Recognition of a mixed nonpolar and acidic surface on YisN

A surface that sets exposed aliphatic side chains among carboxylates poses a double problem: a partner has to cover the nonpolar groups without leaving the neighbouring charges stripped of water and unpaired. YisN, an uncharacterized protein of Bacillus subtilis, presented such a site to a series of variants of a helical, 94-residue minibinder. All structures and effects described here came from computation, and none was measured in the laboratory.

The target sequence, possibly one domain of the protein: MKKKETAWMKRKQLLYTEERKWEYGTILIEDGICLIENGEGDILLADSLQHSPIWIHHKGKWEQAGFQDKLVLACGAENISLSGGERIRYEKSVKRPLMALLDSLDDETFLAFLQHLHSFGLSVFDCVFSYNKGVFSNTSAGQGVSFYHFSNDTAQCAMQHHYNYSSEGTGDRFEWTASNGKRSIMYTAVQRGRK

The starting binder: SRRLRIIIRLFQWLLMLKLEMEELPFVKDKAEIQAVADELKKKFDKLSAFIRDLGKKVLENGTEGEKQRVRETLARLEKLEPEFQAAYEEMRRL

Predicted complex (target, then binder):
Amino acid sequence: MKKKETAWMKRKQLLYTEERKWEYGTILIEDGICLIENGEGDILLADSLQHSPIWIHHKGKWEQAGFQDKLVLACGAENISLSGGERIRYEKSVKRPLMALLDSLDDETFLAFLQHLHSFGLSVFDCVFSYNKGVFSNTSAGQGVSFYHFSNDTAQCAMQHHYNYSSEGTGDRFEWTASNGKRSIMYTAVQRGRK
Amino acid sequence: SRRLRIIIRLFQWLLMLKLEMEELPFVKDKAEIQAVADELKKKFDKLSAFIRDLGKKVLENGTEGEKQRVRETLARLEKLEPEFQAAYEEMRRL
């Protein structure tokens, strides 16, 4: 039995200590519903941040706040009624499929994964796309390839995760191809799966 | 208009939620799949209902060009909803 919560807290600390990424956004109120338009033009429901701290630009500085109600932020001892146009920011999260992959790695492989990304000038927060449609798994349960794309202002990297969760499989392989033509291959211990 | 822009962008988010649902068995432990699938379904249903509410207002008060864009998006939504539901039910069987 592993101490999943404690180990995850340590990994989280490593991720956010090395690099902190912010999403910036603006509050939109439409038909009584609070939305956030981020700096890339994406729109999301504010409900997706209900369990996370956010920062609001208020009185000339960024102050930590939290949703008290649908349209109300608690900021210190003050409640701010949202009317639209308010500037906010929140910490980027790791894409859910990538987080699940990271959670499945032992500590040594997790650090090597981070080191590979850092060697390309990237971080886990630069993952912009993941795809693991199970075309291969239709013919062999628990085998396949998942695709991850990382991108920031200076670098891009495609990563293929070749996995095998069957009891007859070998370990997983990670193949990295960076936009500068650099390639790398990384392996895990033999089996991972318990799907 | 703002409403049309919101509708189009949230629909794109619904497409991404379907992809996220479909990749769950490859990135999550079996014990976690159900809880995450339920979370994705809640987000999908809330966004879908909101798109429909905004769409109704554009169909009542928009220009003909805006109405046509909304009709096209709502038609795509009608197709996407059962596809998402099927993916969700598949995750429940795992």

The binder's first two helices lay against target strands bearing Ile33, Leu35, Ile43 and Leu45, while its basic residues met target Glu30, Asp31, Glu37 and Asp47. Each round altered the best design so far, called the parent.

Round 1 combined Lys30Glu, Val36Arg and Glu39Gln. Binder Lys30 and Val36 had only grazed target Lys195 and Arg96, respectively, whereas Glu39 formed a salt bridge with that arginine. The mutant was predicted to bind about as well as the parent, which was retained. Its placement was uncertain, but the result suggested that the bridge was dispensable.

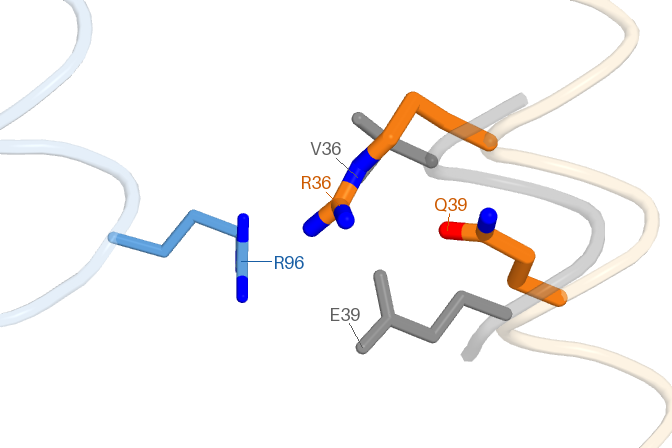
Val36Arg and Glu39Gln near target Arg96, with old side chains in gray, new ones in orange and target residues in blue. These views use one predicted model apiece and draw its polar contacts as dashes; the text goes by what most predictions agree on, which may be fewer bonds.

Round 2 made Trp13Met and Phe50Trp. Binder Trp13 had rested on target Leu44, and Phe50 on target Glu30, Ile33 and Leu35. Predicted affinity was maintained, and the parent stayed. In a shifted pose, the methionine met target Ile43 and the new tryptophan met Ile33 and Leu45, so one set of nonpolar contacts may have replaced another.

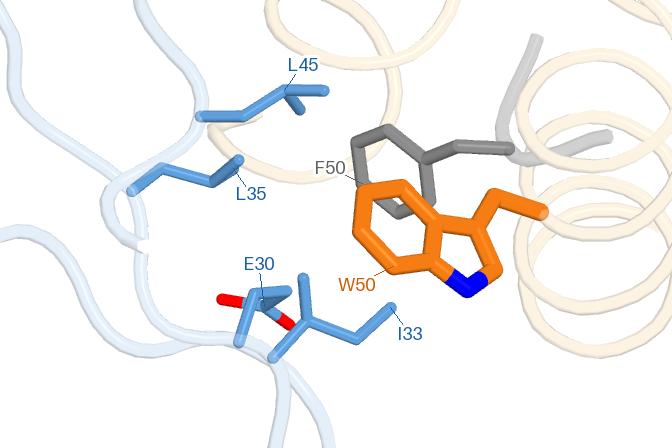
Phe50Trp with target Glu30, Ile33, Leu35 and Leu45.

Round 3 brought Glu23His, Phe26Thr and Phe50Tyr. Binder Glu23 had lain against target Asn132, Phe26 had brushed Asn132 and Tyr165, and Phe50 occupied its strand patch. The changes made no appreciable difference to modelled binding and were set aside. No dependable pose emerged to explain this tolerance.

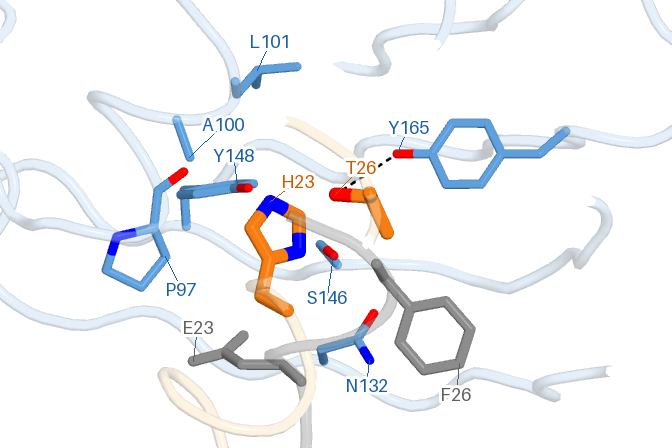
Glu23His and Phe26Thr with target residues including Pro97, Asn132 and Tyr165.

Round 4 tried Ile6Tyr, Leu10Trp and Val27Ala. Binder Ile6 had touched target Glu30, Leu35 and Ile43, Leu10 had shared Ile43, and the loop residue Val27 had met target Ala100. With these changes, binding was expected to weaken slightly, so they were dropped. The new contacts were unresolved, though two large rings may have crowded the strands.

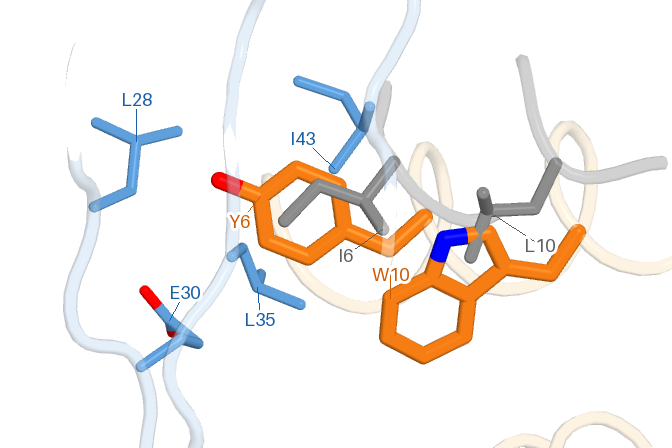
Ile6Tyr and Leu10Trp with target Leu28, Glu30, Leu35 and Ile43.

Round 5 paired Glu23Ile with Phe26His, at the two binder positions beside target Asn132. The mutant was predicted to bind less avidly than the parent and was discarded. Without a reliable pose, the loss could not be traced to a contact.

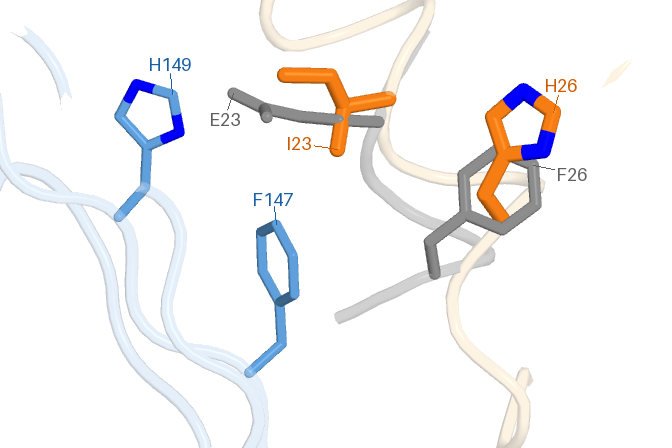
Glu23Ile and Phe26His with target Phe147 and His149, the old binder superposed on the new pose.

Round 6 made Phe50Lys and Lys57Asn in the second helix, replacing the ring over target Ile33 and Leu35 and a lysine bridged to target Asp31. Computed affinity worsened, and the parent stood. The binder could not be placed with confidence. A charge on the nonpolar patch and the loss of an ion pair were both plausible causes.

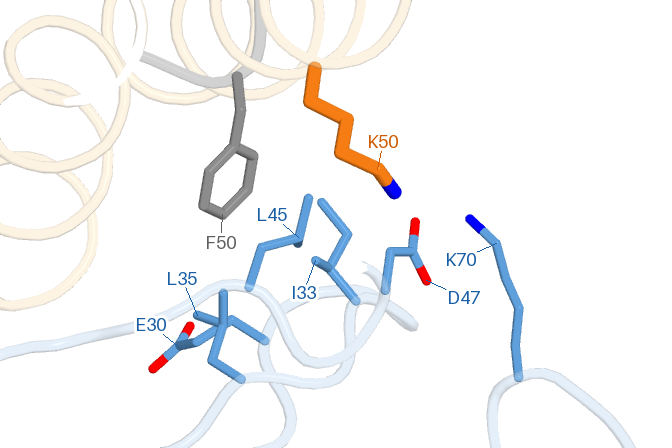
Phe50Lys with target residues including Glu30, Ile33, Leu35 and Leu45.

Round 7 combined Pro25Arg, Ile33Arg and Lys57Gln. Of these binder residues, only Lys57 had a steady partner, target Asp31. The changes made the binder a poorer one in the model and were not kept. Its pose was again uncertain, but a second decline on neutralizing position 57 hinted that this salt bridge mattered.

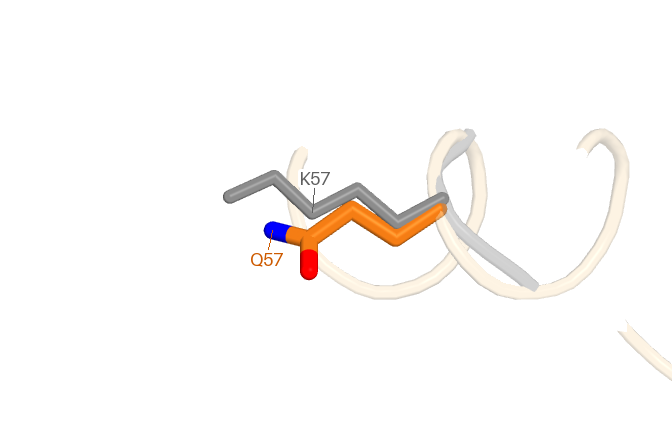
Lys57Gln, the old binder superposed on the new pose, with no target residue near enough to draw.

Round 8 introduced Lys43Trp and Asp53Arg into the second helix. Binder Lys43 had sat near the like charge of target Arg96, and Asp53 had no lasting contact. With this pair, binding was expected to improve greatly, and the variant became the parent. The tryptophan lay against target Leu45, Asp47 and Ser48, and the arginine formed a salt bridge with target Asp31. Binder Met16 and Val27 also reached target Pro97 and Ser104, respectively. Relieved repulsion, added packing and the new ion pair probably contributed, although neither change was tried alone.

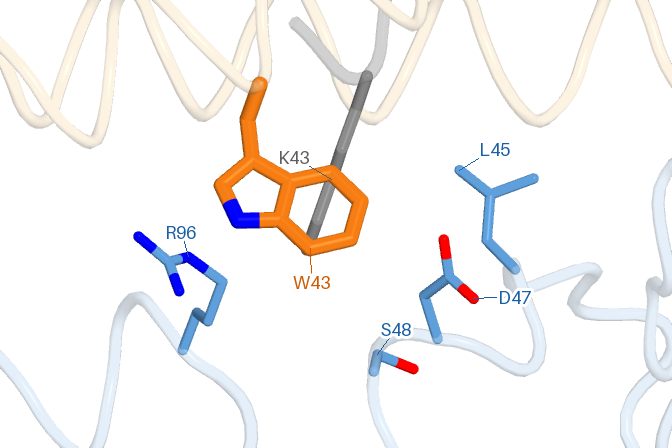
Lys43Trp with target Leu45, Asp47, Ser48 and Arg96.

Round 9 made Arg5Tyr and Thr73Ile. Binder Arg5 had formed a salt bridge with target Glu37, while Thr73, in the third helix, had no regular partner. The mutant was predicted to bind less avidly than its parent and was dropped. The pose moved, and the tyrosine hydrogen-bonded to target Glu37 and the Gly41 backbone and touched Ile43, which binder Ile6 no longer reached. Position 73 remained uninvolved. The neutral contacts apparently did not repay the lost ion pair and packing.

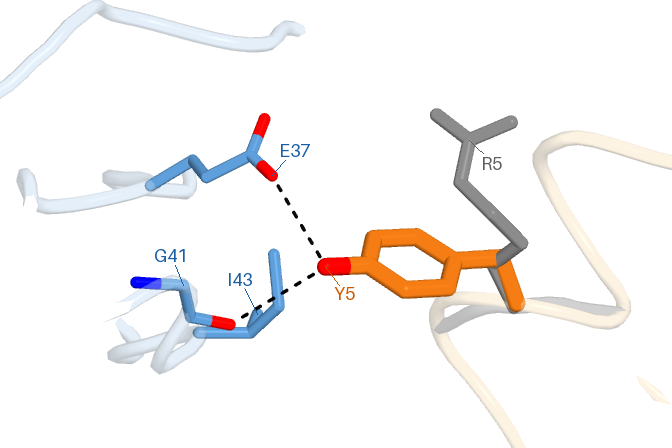
Arg5Tyr with target Glu37, Gly41 and Ile43, the old binder superposed on the new pose.

Round 10 paired Ile6Asn with Leu54Arg. Both old side chains had leaned on target Glu30, and the isoleucine also covered target Leu35 and Ile43. Predicted affinity fell sharply, and the parent was retained. No trustworthy pose resulted, but polar groups were probably poor substitutes for aliphatic cover on these strands.

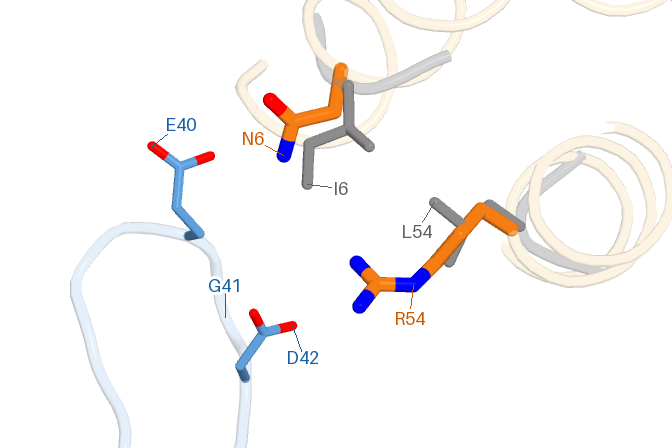
Ile6Asn and Leu54Arg with target Glu40, Gly41 and Asp42, the old binder superposed on the new pose.

Round 11 brought Arg9Lys and Leu19Lys to the first helix. Binder Arg9 had hydrogen-bonded to the backbone of target Gly41 and touched Ile43, while Leu19 only skimmed target Asn132. The changes made the binder better in the model and were carried forward. In a shifted pose, Lys9 kept the packing but lost the hydrogen bond, and Lys19 bonded to the backbone of target Ser130. Binder Glu23 and Phe26 engaged target Asn132. Firmer anchoring at this end of the helix may have outweighed lost contacts with target Pro97 and Ser104.

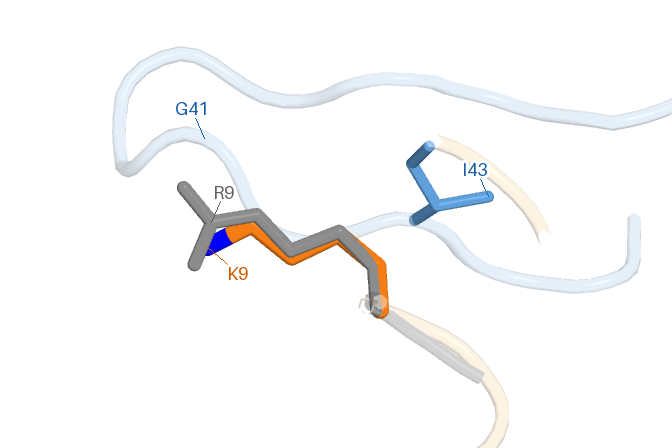
Arg9Lys with target Gly41 and Ile43, the old binder superposed on the new pose.

Round 12 combined Pro25Arg, Glu39Asp and Leu47Ala. Binder Pro25 had lacked a steady partner, Glu39 had paired with target Arg96, and Leu47 had rested on target Leu45. With these changes, binding was expected to improve, and the variant became the parent. The arginine lay against target Phe136, the aspartate hydrogen-bonded to His51, and the alanine still reached Leu45. The new contacts may have helped, but no single change could be credited, and Pro25Arg had also accompanied the decline in round 7.

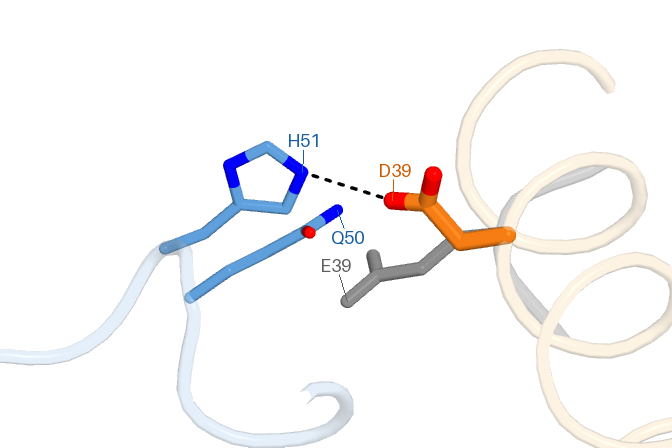
Glu39Asp with target Gln50 and His51, the old binder superposed on the new pose.

Round 13 tried Lys19Glu, Glu23Asp and Arg25Gly. In the parent, Lys19 met target Phe129 and the Ser130 backbone, Glu23 met target Pro97, and Arg25 met target Phe136. The mutant was predicted to bind much as the parent did and was not adopted. Binder positions 19 and 23 kept their contacts, suggesting that position 19 did not require a positive charge. The glycine scarcely reached Phe136, a loss perhaps offset by a new bridge from binder Glu22 to target Lys133.

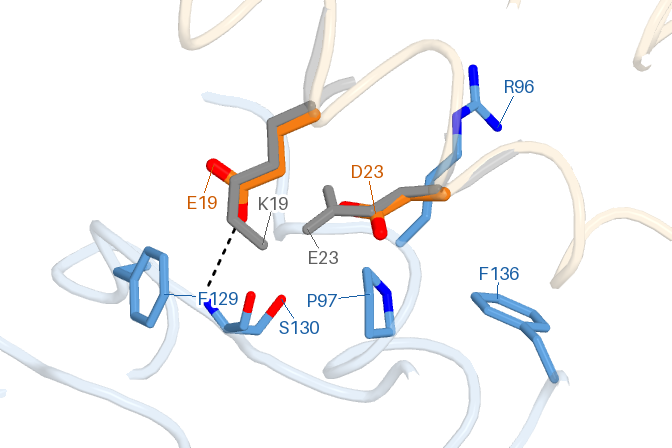
Glu23Asp and Lys19Glu with target residues including Pro97, Phe129 and Ser130.

Round 14 made Arg3Lys and Lys42Arg. Binder Arg3 had bridged target Glu30 and Asp31, and Lys42 had grazed target Gln50. Computed affinity was maintained, and the parent stayed. The new lysine paired only with Glu30, while the new arginine hydrogen-bonded to Gln50, possibly an even exchange.

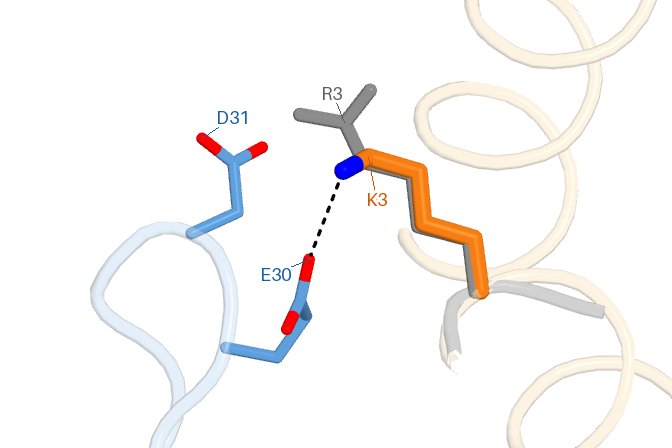
Arg3Lys with target Glu30 and Asp31.

Round 15 combined Lys19Asn, Glu23Ser and Phe50Met. The lysine had engaged target Phe129 and Ser130, the glutamate Pro97, and the phenylalanine Glu30, Ile33 and Leu35. The changes made predicted binding worse and were discarded. The asparagine kept the backbone bond but lost Phe129, while serine and methionine retained their predecessors' partners. Binder Arg3 lost its salt bridges, and Leu10 left target Leu44. These indirect losses, or thinner packing, may have caused the decline.

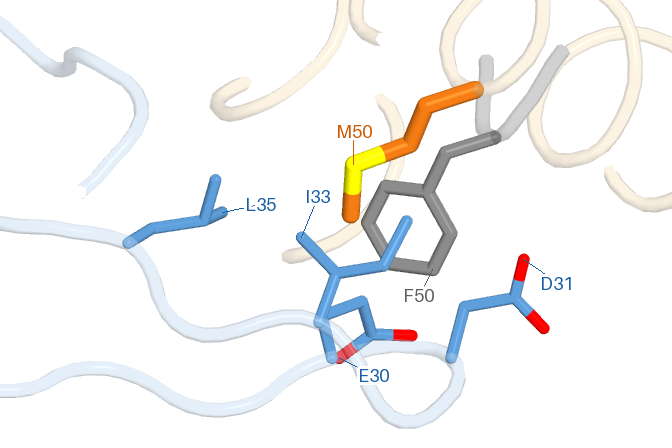
Phe50Met with target Glu30, Asp31, Ile33 and Leu35.

The best design was therefore that of round 12, predicted to bind far better than the start and modelled with a confident interface. It carried Arg9Lys, Leu19Lys, Pro25Arg, Glu39Asp, Lys43Trp, Leu47Ala and Asp53Arg.

Its sequence: SRRLRIIIKLFQWLLMLKKEMEELRFVKDKAEIQAVADDLKKWFDKASAFIRRLGKKVLENGTEGEKQRVRETLARLEKLEPEFQAAYEEMRRL

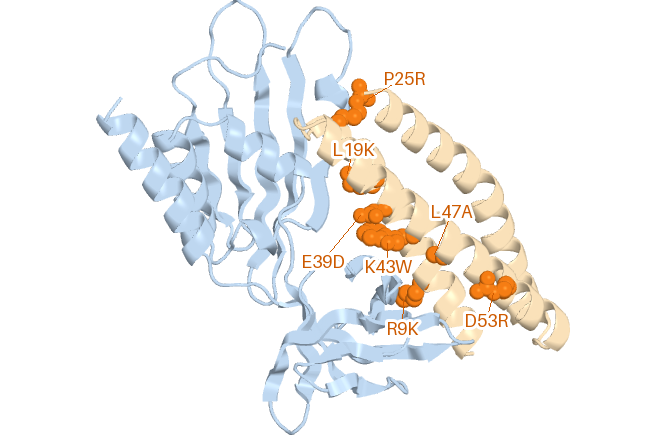
The whole complex, with the target in pale blue, the binder in pale orange and side chains differing from the start as orange spheres.

The predictions favored nonpolar cover for the target strands, supplied by binder Ile6, Leu10, Trp13, Phe50 and Leu54, with alanine sufficient at position 47. Variants with other aromatic rings at position 50 held level, whereas those with lysine or methionine declined. Around this core, they favored basic residues at binder positions 2, 3, 5, 46 and 57, facing target Glu30, Asp31, Glu37 and Asp47. The largest gain came with tryptophan at 43 and arginine at 53 together. At the edges, the preferred design used a long polar side chain at 19 to reach target Phe129 and Ser130, Arg25 and Phe26 against target Phe136, and Asp39 opposite target His51. Because changes always came in groups, the cautions remained inferences: the predictions argued against polar replacements at binder positions 6 and 54, loss of positive charge at 5 or 57, and a lysine at 43 beside target Arg96.